The starting design is a nanobody modelled against a Clostridium DUF5104 domain-containing protein, where it sits mostly on strands. All structures and changes in binding described here are computed, not measured.

Target: MEIKKIIASFIVFSLALFQGCSLNDEYITPDEIAKNQSETIINCVKNKDLDSLKEILCEKLKSKDDIDVEIQELFDFIDGNIISYDEPIGRVRGGKTTPEETILKKAGGHIESIVTDTGRHYLIQFSSCIINKGNEDYIGVYSITILDKDKYDSETGYSEDGAKAFGIELLEPIRE

Starting design: EVQLVESGGGLVQAGGSLRLSCVASGIPIAYHRIAWYRQPPGNERDWVATIGIRYAKYADSVKGRFTVSRDNAKNTLYLQMNSLEPEDTATYYCWDQRNFIWGQGTLVTVSS

The two are predicted to dock like this:
């Protein structure tokens, strides 16, 4: 299984003369793919890199007419410039396997303790699909949400200001 | 520990209404992607609806009759079911996609 941007380095290694005799071929594990997605997300949000963020989305999201507008709104949700954050987290979260093969592999993660130069605090969460046999349009990141931690009451889940989160997400099941 | 607890199921006549609740503990339910599923007797679980950050989406079979909503202060997700039909008879579950946690379910029986 591959994600678009990260798999490019994998192709370079497999062209290194040894297609059938692998001495230094590198395989990216599903957990590594999820970790790389978490790093790409925070870097794209920090740098407002729309094209690179769009590239890791699943085709179902990427093909939405207003996806570029939604990505820009996601960036605009953060007040100020990001100056620090905790180590991004990405890992496999579940899946479905038959005796012959893995047919579904889901991942997700988060970036906590995001701080901006205006003193605001955020959390980013994401979900992705790494393997989805027969449902290829759903492979990729299918949910990214940003939570405004300054407006979020963790004990009640309530925010006085009302607008405490923004997200780009598919709401339907990614597999029937 | 994360838990989801459904309630509000029961026996209702066709054409009636019920409101189901899903109370979360161990996580804040606000602005999370939580889904309702149902399992008719002898069948697989079917997706009913998902509430996301900005809007909700519904299976075609319930669209216009069911409404999901969220009360962040009570950490509770609701499913308002109107115009119930015998085919809506099922055990209803809420599901937290992020943590892969199912609730125990609440049984809804719709009599003709």

Numbering is sequential along each chain, not by antibody convention. The binder's CDR2 loop lies against target F166, E169 and L171, while CDR1 reaches target Y152 and CDR3 meets target R93, Q125 and Y142. Each trial edits the template, the best binder so far, and edits carry forward only where stated.

## Trial 1

Problem: The edits are Y to D at position 31, I to M at 53 and F to Q at 100. Y31 grazes target A165, I53 packs against target T145, A165, F166 and E169, and F100 meets target R93. What happens to predicted binding?

Solution: It is impaired. The pose shifts: D31 meets target K164, M53 keeps only target F166, and Q100 has no steady partner. Losing I53's packing and backbone hydrogen bond to target E169 may contribute.

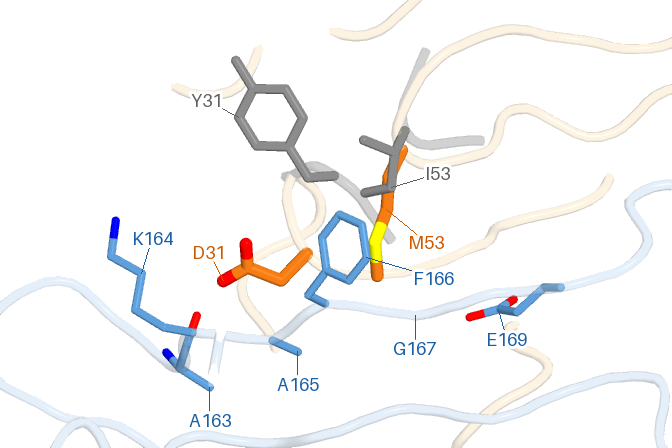
Y to D at 31 and I to M at 53 near target K164 and F166, with old side chains gray, new ones orange and target residues blue. Throughout, dashed lines are the polar contacts of just the one model drawn; the discussion ignores those that don't recur across predictions.

## Trial 2

Problem: The edits are I to R at position 53, Y to W at 55 and R to S at 98. The old residues touch the target's F166 patch, L171 and Q125, respectively. Is this variant a weaker or stronger predicted partner?

Solution: Much weaker, it appears, with no reliable pose. Arginine may suit I53's partly nonpolar site poorly.

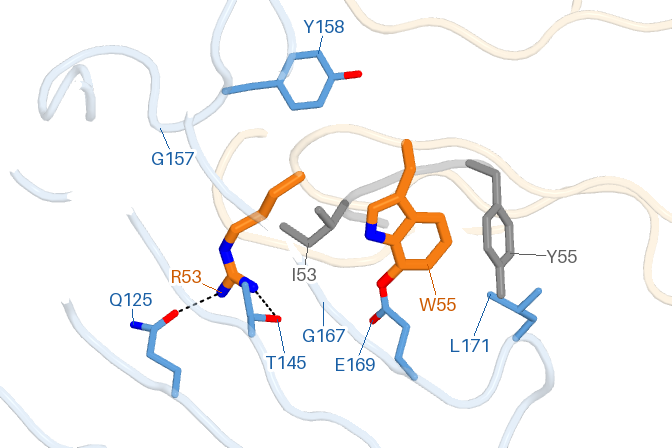
I to R at 53 and Y to W at 55, with target T145, E169 and L171.

## Trial 3

Problem: Binder R33 and Y55 both rest on target L171. Do R to Y at position 33 and Y to F at 55 reduce predicted affinity?

Solution: Yes, it seems to fall sharply. The binder cannot be placed confidently, so contacts offer no explanation.

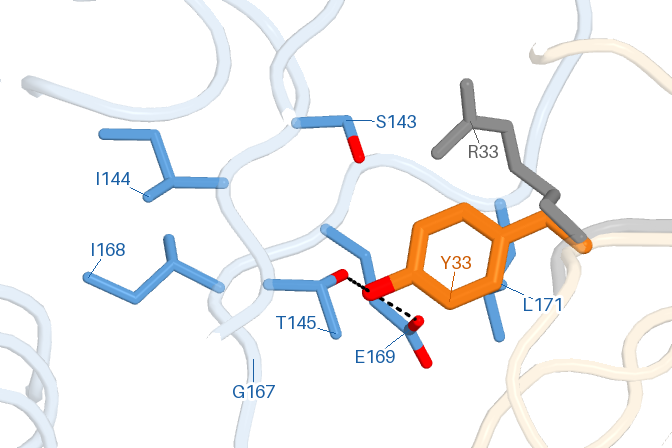
R to Y at 33, with target S143, E169 and L171.

## Trial 4

Problem: The edits are T to Y at position 50, I to K at 53 and F to Q at 100. T50 hydrogen-bonds to target L171's backbone, I53 covers the target's F166 patch, and F100 touches target R93. How does modelled binding respond?

Solution: It is badly impaired, and the pose is uncertain. Tyrosine may be too large to reproduce threonine's bond, and lysine may bury a charge.

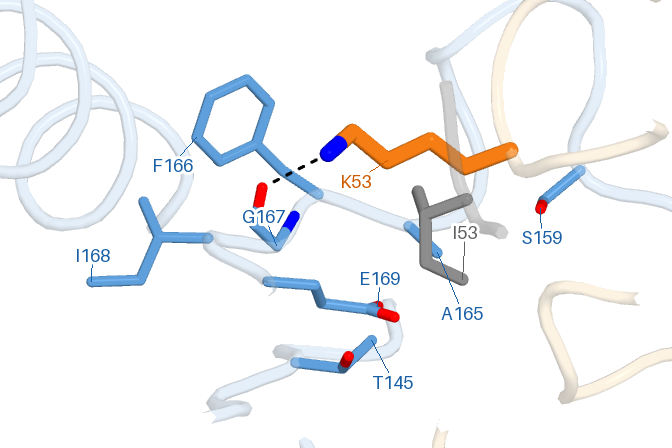
I to K at 53, with target T145, F166 and E169.

## Trial 5

Problem: Binder G52 skims target E169 and L171, and Y55 leans on that leucine. With G to H at position 52 and Y to F at 55, is the binder a weaker or stronger predicted partner?

Solution: Far weaker, apparently. No dependable pose emerges. Position 52 may lack room for a side chain.

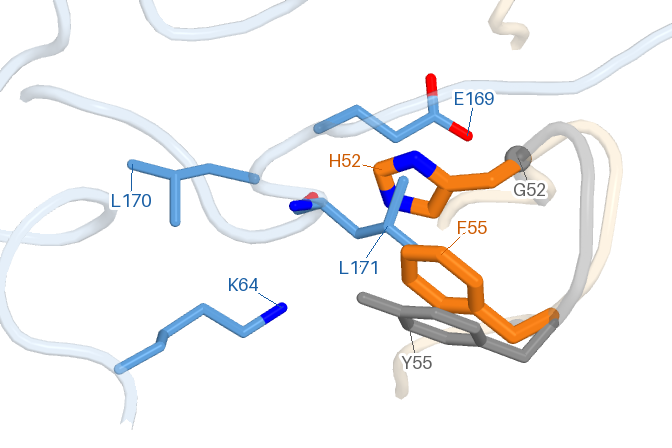
G to H at 52 and Y to F at 55, with target E169 and L171.

## Trial 6

Problem: Binder Y31 brushes target A165, and F100 rests on target R93. Do Y to H at position 31 and F to Y at 100 reduce computed affinity?

Solution: Yes, it seems to decrease. H31 reaches target L147 and Y152, and Y100 adds target K106. These gains do not explain the loss, though burying polar histidine might be costly.

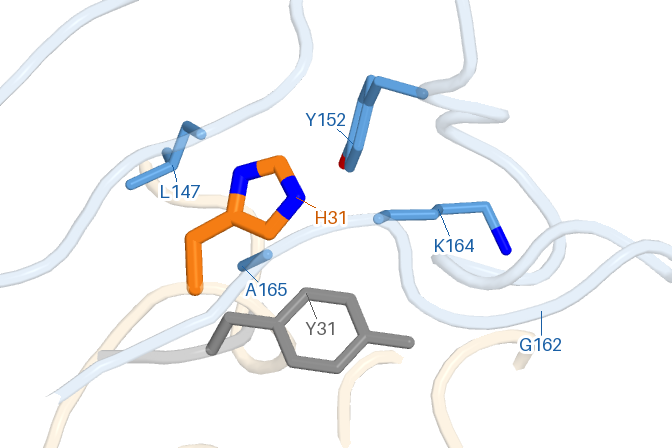
Y to H at 31, with target L147 and Y152.

## Trial 7

Problem: Binder P28 lies against target Y152, and G52 grazes target E169 and L171. What do P to S at position 28 and G to L at 52 do to predicted binding?

Solution: They impair it greatly, leaving no trustworthy pose. Crowding at 52 is again plausible, as is a looser CDR1 without proline.

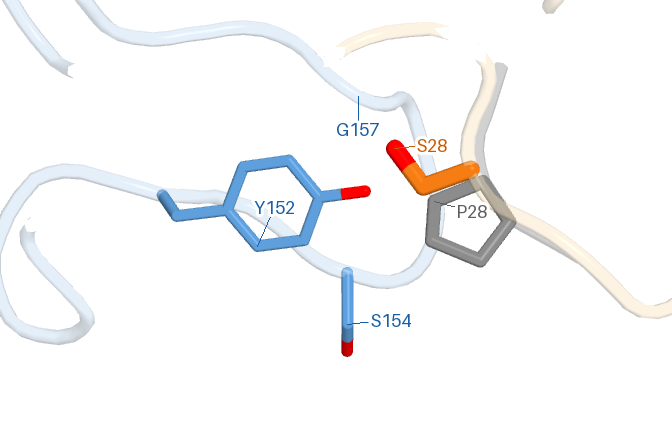
P to S at 28, with target Y152, S154 and G157.

## Trial 8

Problem: The edits are Y to M at position 55, Q to V at 97 and F to D at 100. Y55 touches target L171, Q97 hydrogen-bonds to target Y142, and F100 meets target R93. Is the variant a weaker or stronger modelled partner?

Solution: Apparently neither. Those contacts fade, while binder N72 gains target Y158 and binder R98's backbone bonds to target R93. The old contacts may be dispensable, or the new ones may compensate.

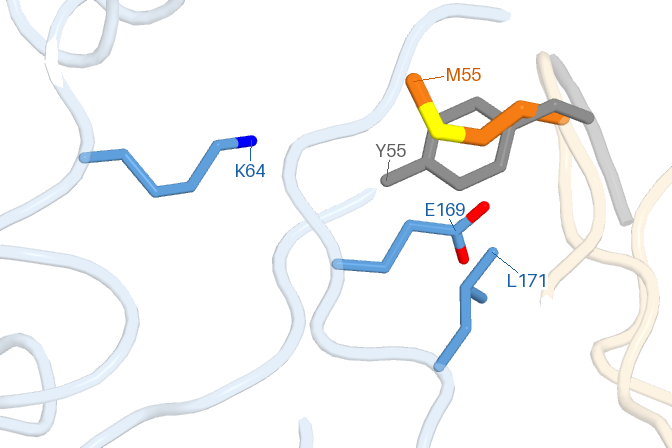
Y to M at 55, with target K64, E169 and L171.

## Trial 9

Problem: Binder G52 skims target E169 and L171, and I53 fills the target's F166 patch. Do G to M at position 52 and I to M at 53 reduce predicted affinity?

Solution: Yes, it seems to drop steeply, and placement is unreliable. Long side chains may keep CDR2 from approaching closely.

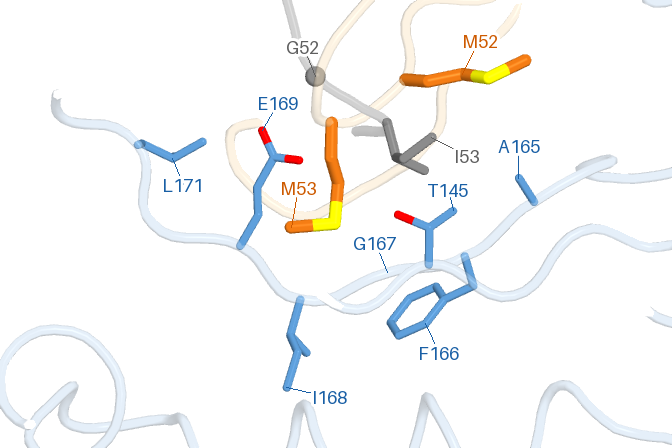
G to M at 52 and I to M at 53, with target F166, E169 and L171.

## Trial 10

Problem: Binder Y55 contacts target L171, and F100 contacts target R93. How do Y to P at position 55 and F to Y at 100 affect computed binding?

Solution: They impair it severely. The pose is unresolved, but proline's constrained backbone could distort CDR2.

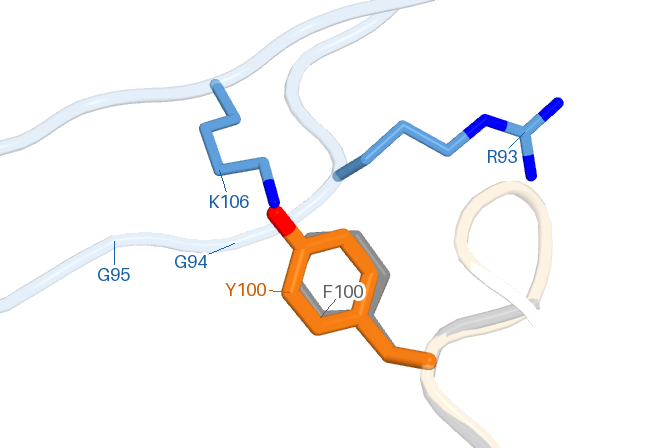
F to Y at 100, with target R93 and K106.

## Trial 11

Problem: The edits are A to F at position 30, Y to F at 31 and F to Y at 100. A30 and Y31 only brush target Y152 and A165, respectively, and F100 touches target R93. Is this a weaker or stronger predicted partner?

Solution: Stronger, it appears, and it becomes the template. F30 packs against target L147, Y152, Y158, K164 and A165, and F31 against target L123, Q125, T145, I146, L147 and A165. Y100 adds target K106. Burying nonpolar rings probably helps, though no edit is tested alone.

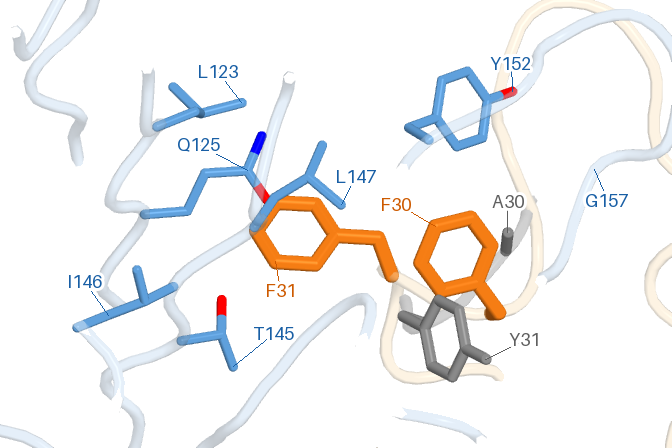
A to F at 30 and Y to F at 31, with target T145, L147 and Y152.

## Trial 12

Problem: Binder Y55 touches target L171 and bonds to target E169's backbone. Binder R98 contacts target H110 and Q125, close to target R93. Do Y to R at position 55 and R to Y at 98 reduce predicted affinity?

Solution: No, it seems to increase, and both edits join the template. R55 only grazes target L171, while Y98 packs against target G109 and Q125 and hydrogen-bonds to the target's H110 and G109 backbone. That fit may help, as may relief of repulsion at target R93 and between binder R54 and target K64.

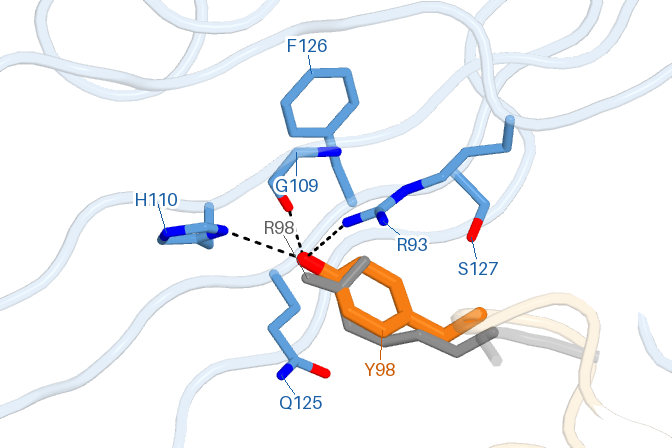
R to Y at 98, with target R93, G109, H110 and Q125.

## Trial 13

Problem: Binder F31 nestles into the target's L147 patch, and T50 bonds to target L171's backbone. What do F to N at position 31 and T to W at 50 do to modelled binding?

Solution: They impair it heavily, with no credible pose. Lost nonpolar packing and crowding at 50 are both plausible causes.

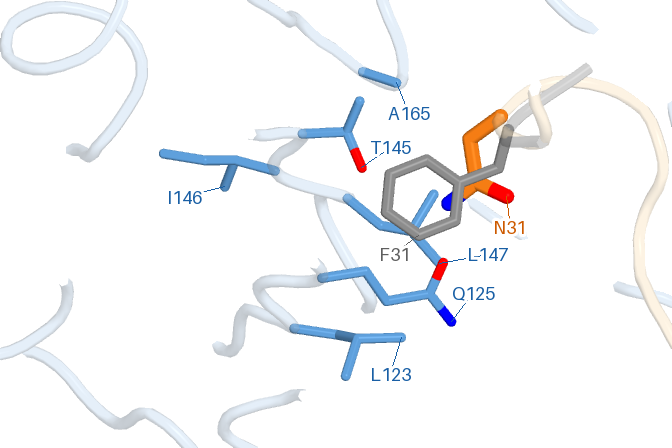
F to N at 31, with target L123, T145 and L147.

## Trial 14

Problem: Binder F30 covers target L147, Y152, K164 and A165, and R33 now touches target E169. With F to M at position 30 and R to Y at 33, is the binder a weaker or stronger predicted partner?

Solution: Much weaker, it appears. M30 keeps only target K164. Y33 hydrogen-bonds to target T145 and E169, but binder F31 loses packing against target A165, and binder I53 against target E169. The lost packing probably outweighs the new bonds.

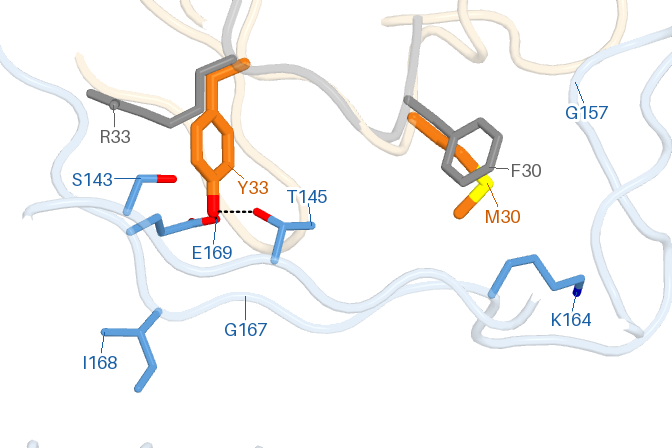
F to M at 30 and R to Y at 33, with target T145, K164 and E169.

## Trial 15

Problem: Binder R33 rests on target E169, and A56 brushes target L171. Do R to P at position 33 and A to T at 56 reduce computed affinity?

Solution: No, it seems steady, and the template stays. P33 touches target E169 and L171, while T56 remains marginal. Position 33 apparently needs no charge.

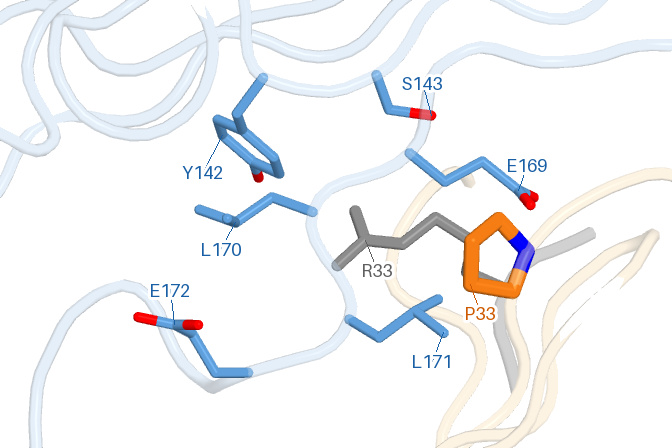
R to P at 33, with target E169 and L171.

## Trial 16

Problem: Binder K57 lies against target L171 and forms a salt bridge with target E172, and Y100 touches target K106. How do K to L at position 57 and Y to D at 100 affect predicted binding?

Solution: They improve it, and both join the template. L57 packs against target L171 and E172 without the salt bridge, and D100 just grazes target K106. Nonpolar packing may suffice at 57, and aspartate may suit its positive surroundings.

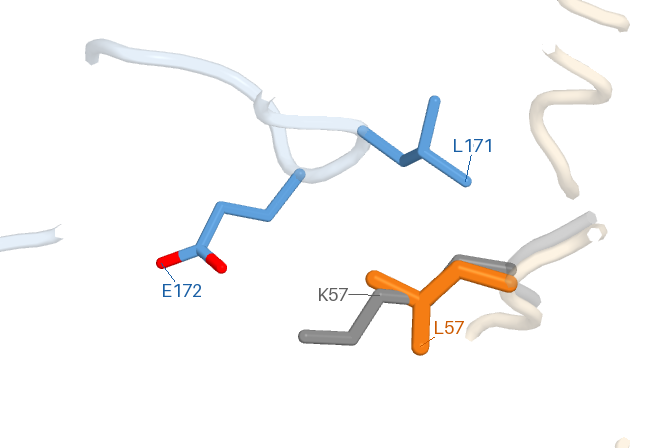
K to L at 57, with target L171 and E172.

## Trial 17

Problem: Binder L57 touches target L171 and E172, and Y98 hydrogen-bonds to target R93, G109 and H110. With L to F at position 57 and Y to S at 98, is the binder a weaker or stronger modelled partner?

Solution: Far weaker, apparently. F57 keeps the same neighbors, but S98 bonds only to target Q125, which loses its bond to binder H32. Losing tyrosine's network is the likelier cause.

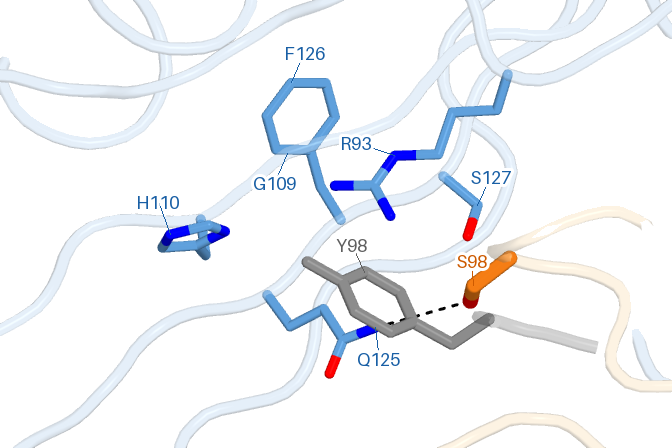
Y to S at 98, with target R93, H110 and Q125.

## What the target wants

The best design comes from trial 16 and is predicted to bind far better than the start. It carries F30, F31, R55, L57, Y98 and D100.

Final design: EVQLVESGGGLVQAGGSLRLSCVASGIPIFFHRIAWYRQPPGNERDWVATIGIRRALYADSVKGRFTVSRDNAKNTLYLQMNSLEPEDTATYYCWDQYNDIWGQGTLVTVSS

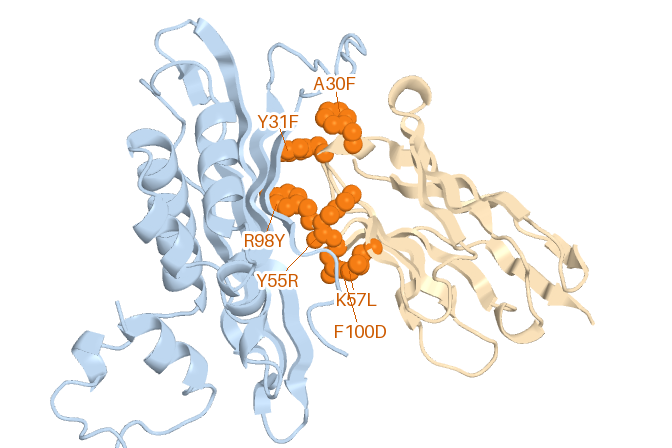
The final complex, with the target pale blue, the binder pale orange and side chains that differ from the start as orange spheres.

Because edits come in groups, preferences at single positions are inferences. The predictions favor nonpolar rings at binder 30 and 31, against target L147 and A165, and a hydrogen-bonding aromatic at binder 98, beside target R93, G109 and H110. In CDR2 they favor keeping small T50 and G52 and branched I53 along target F166 to L171. The unedited binder R54 forms a salt bridge with target E70, and leucine serves at binder 57.

Binder positions 55 and 100 appear more tolerant. The predictions disfavor designs with bulk at binder 50 or 52, methionine or a positive charge at 53, tyrosine at 33, proline at 55, small polar residues at 31 or 98, or methionine in place of the ring at 30.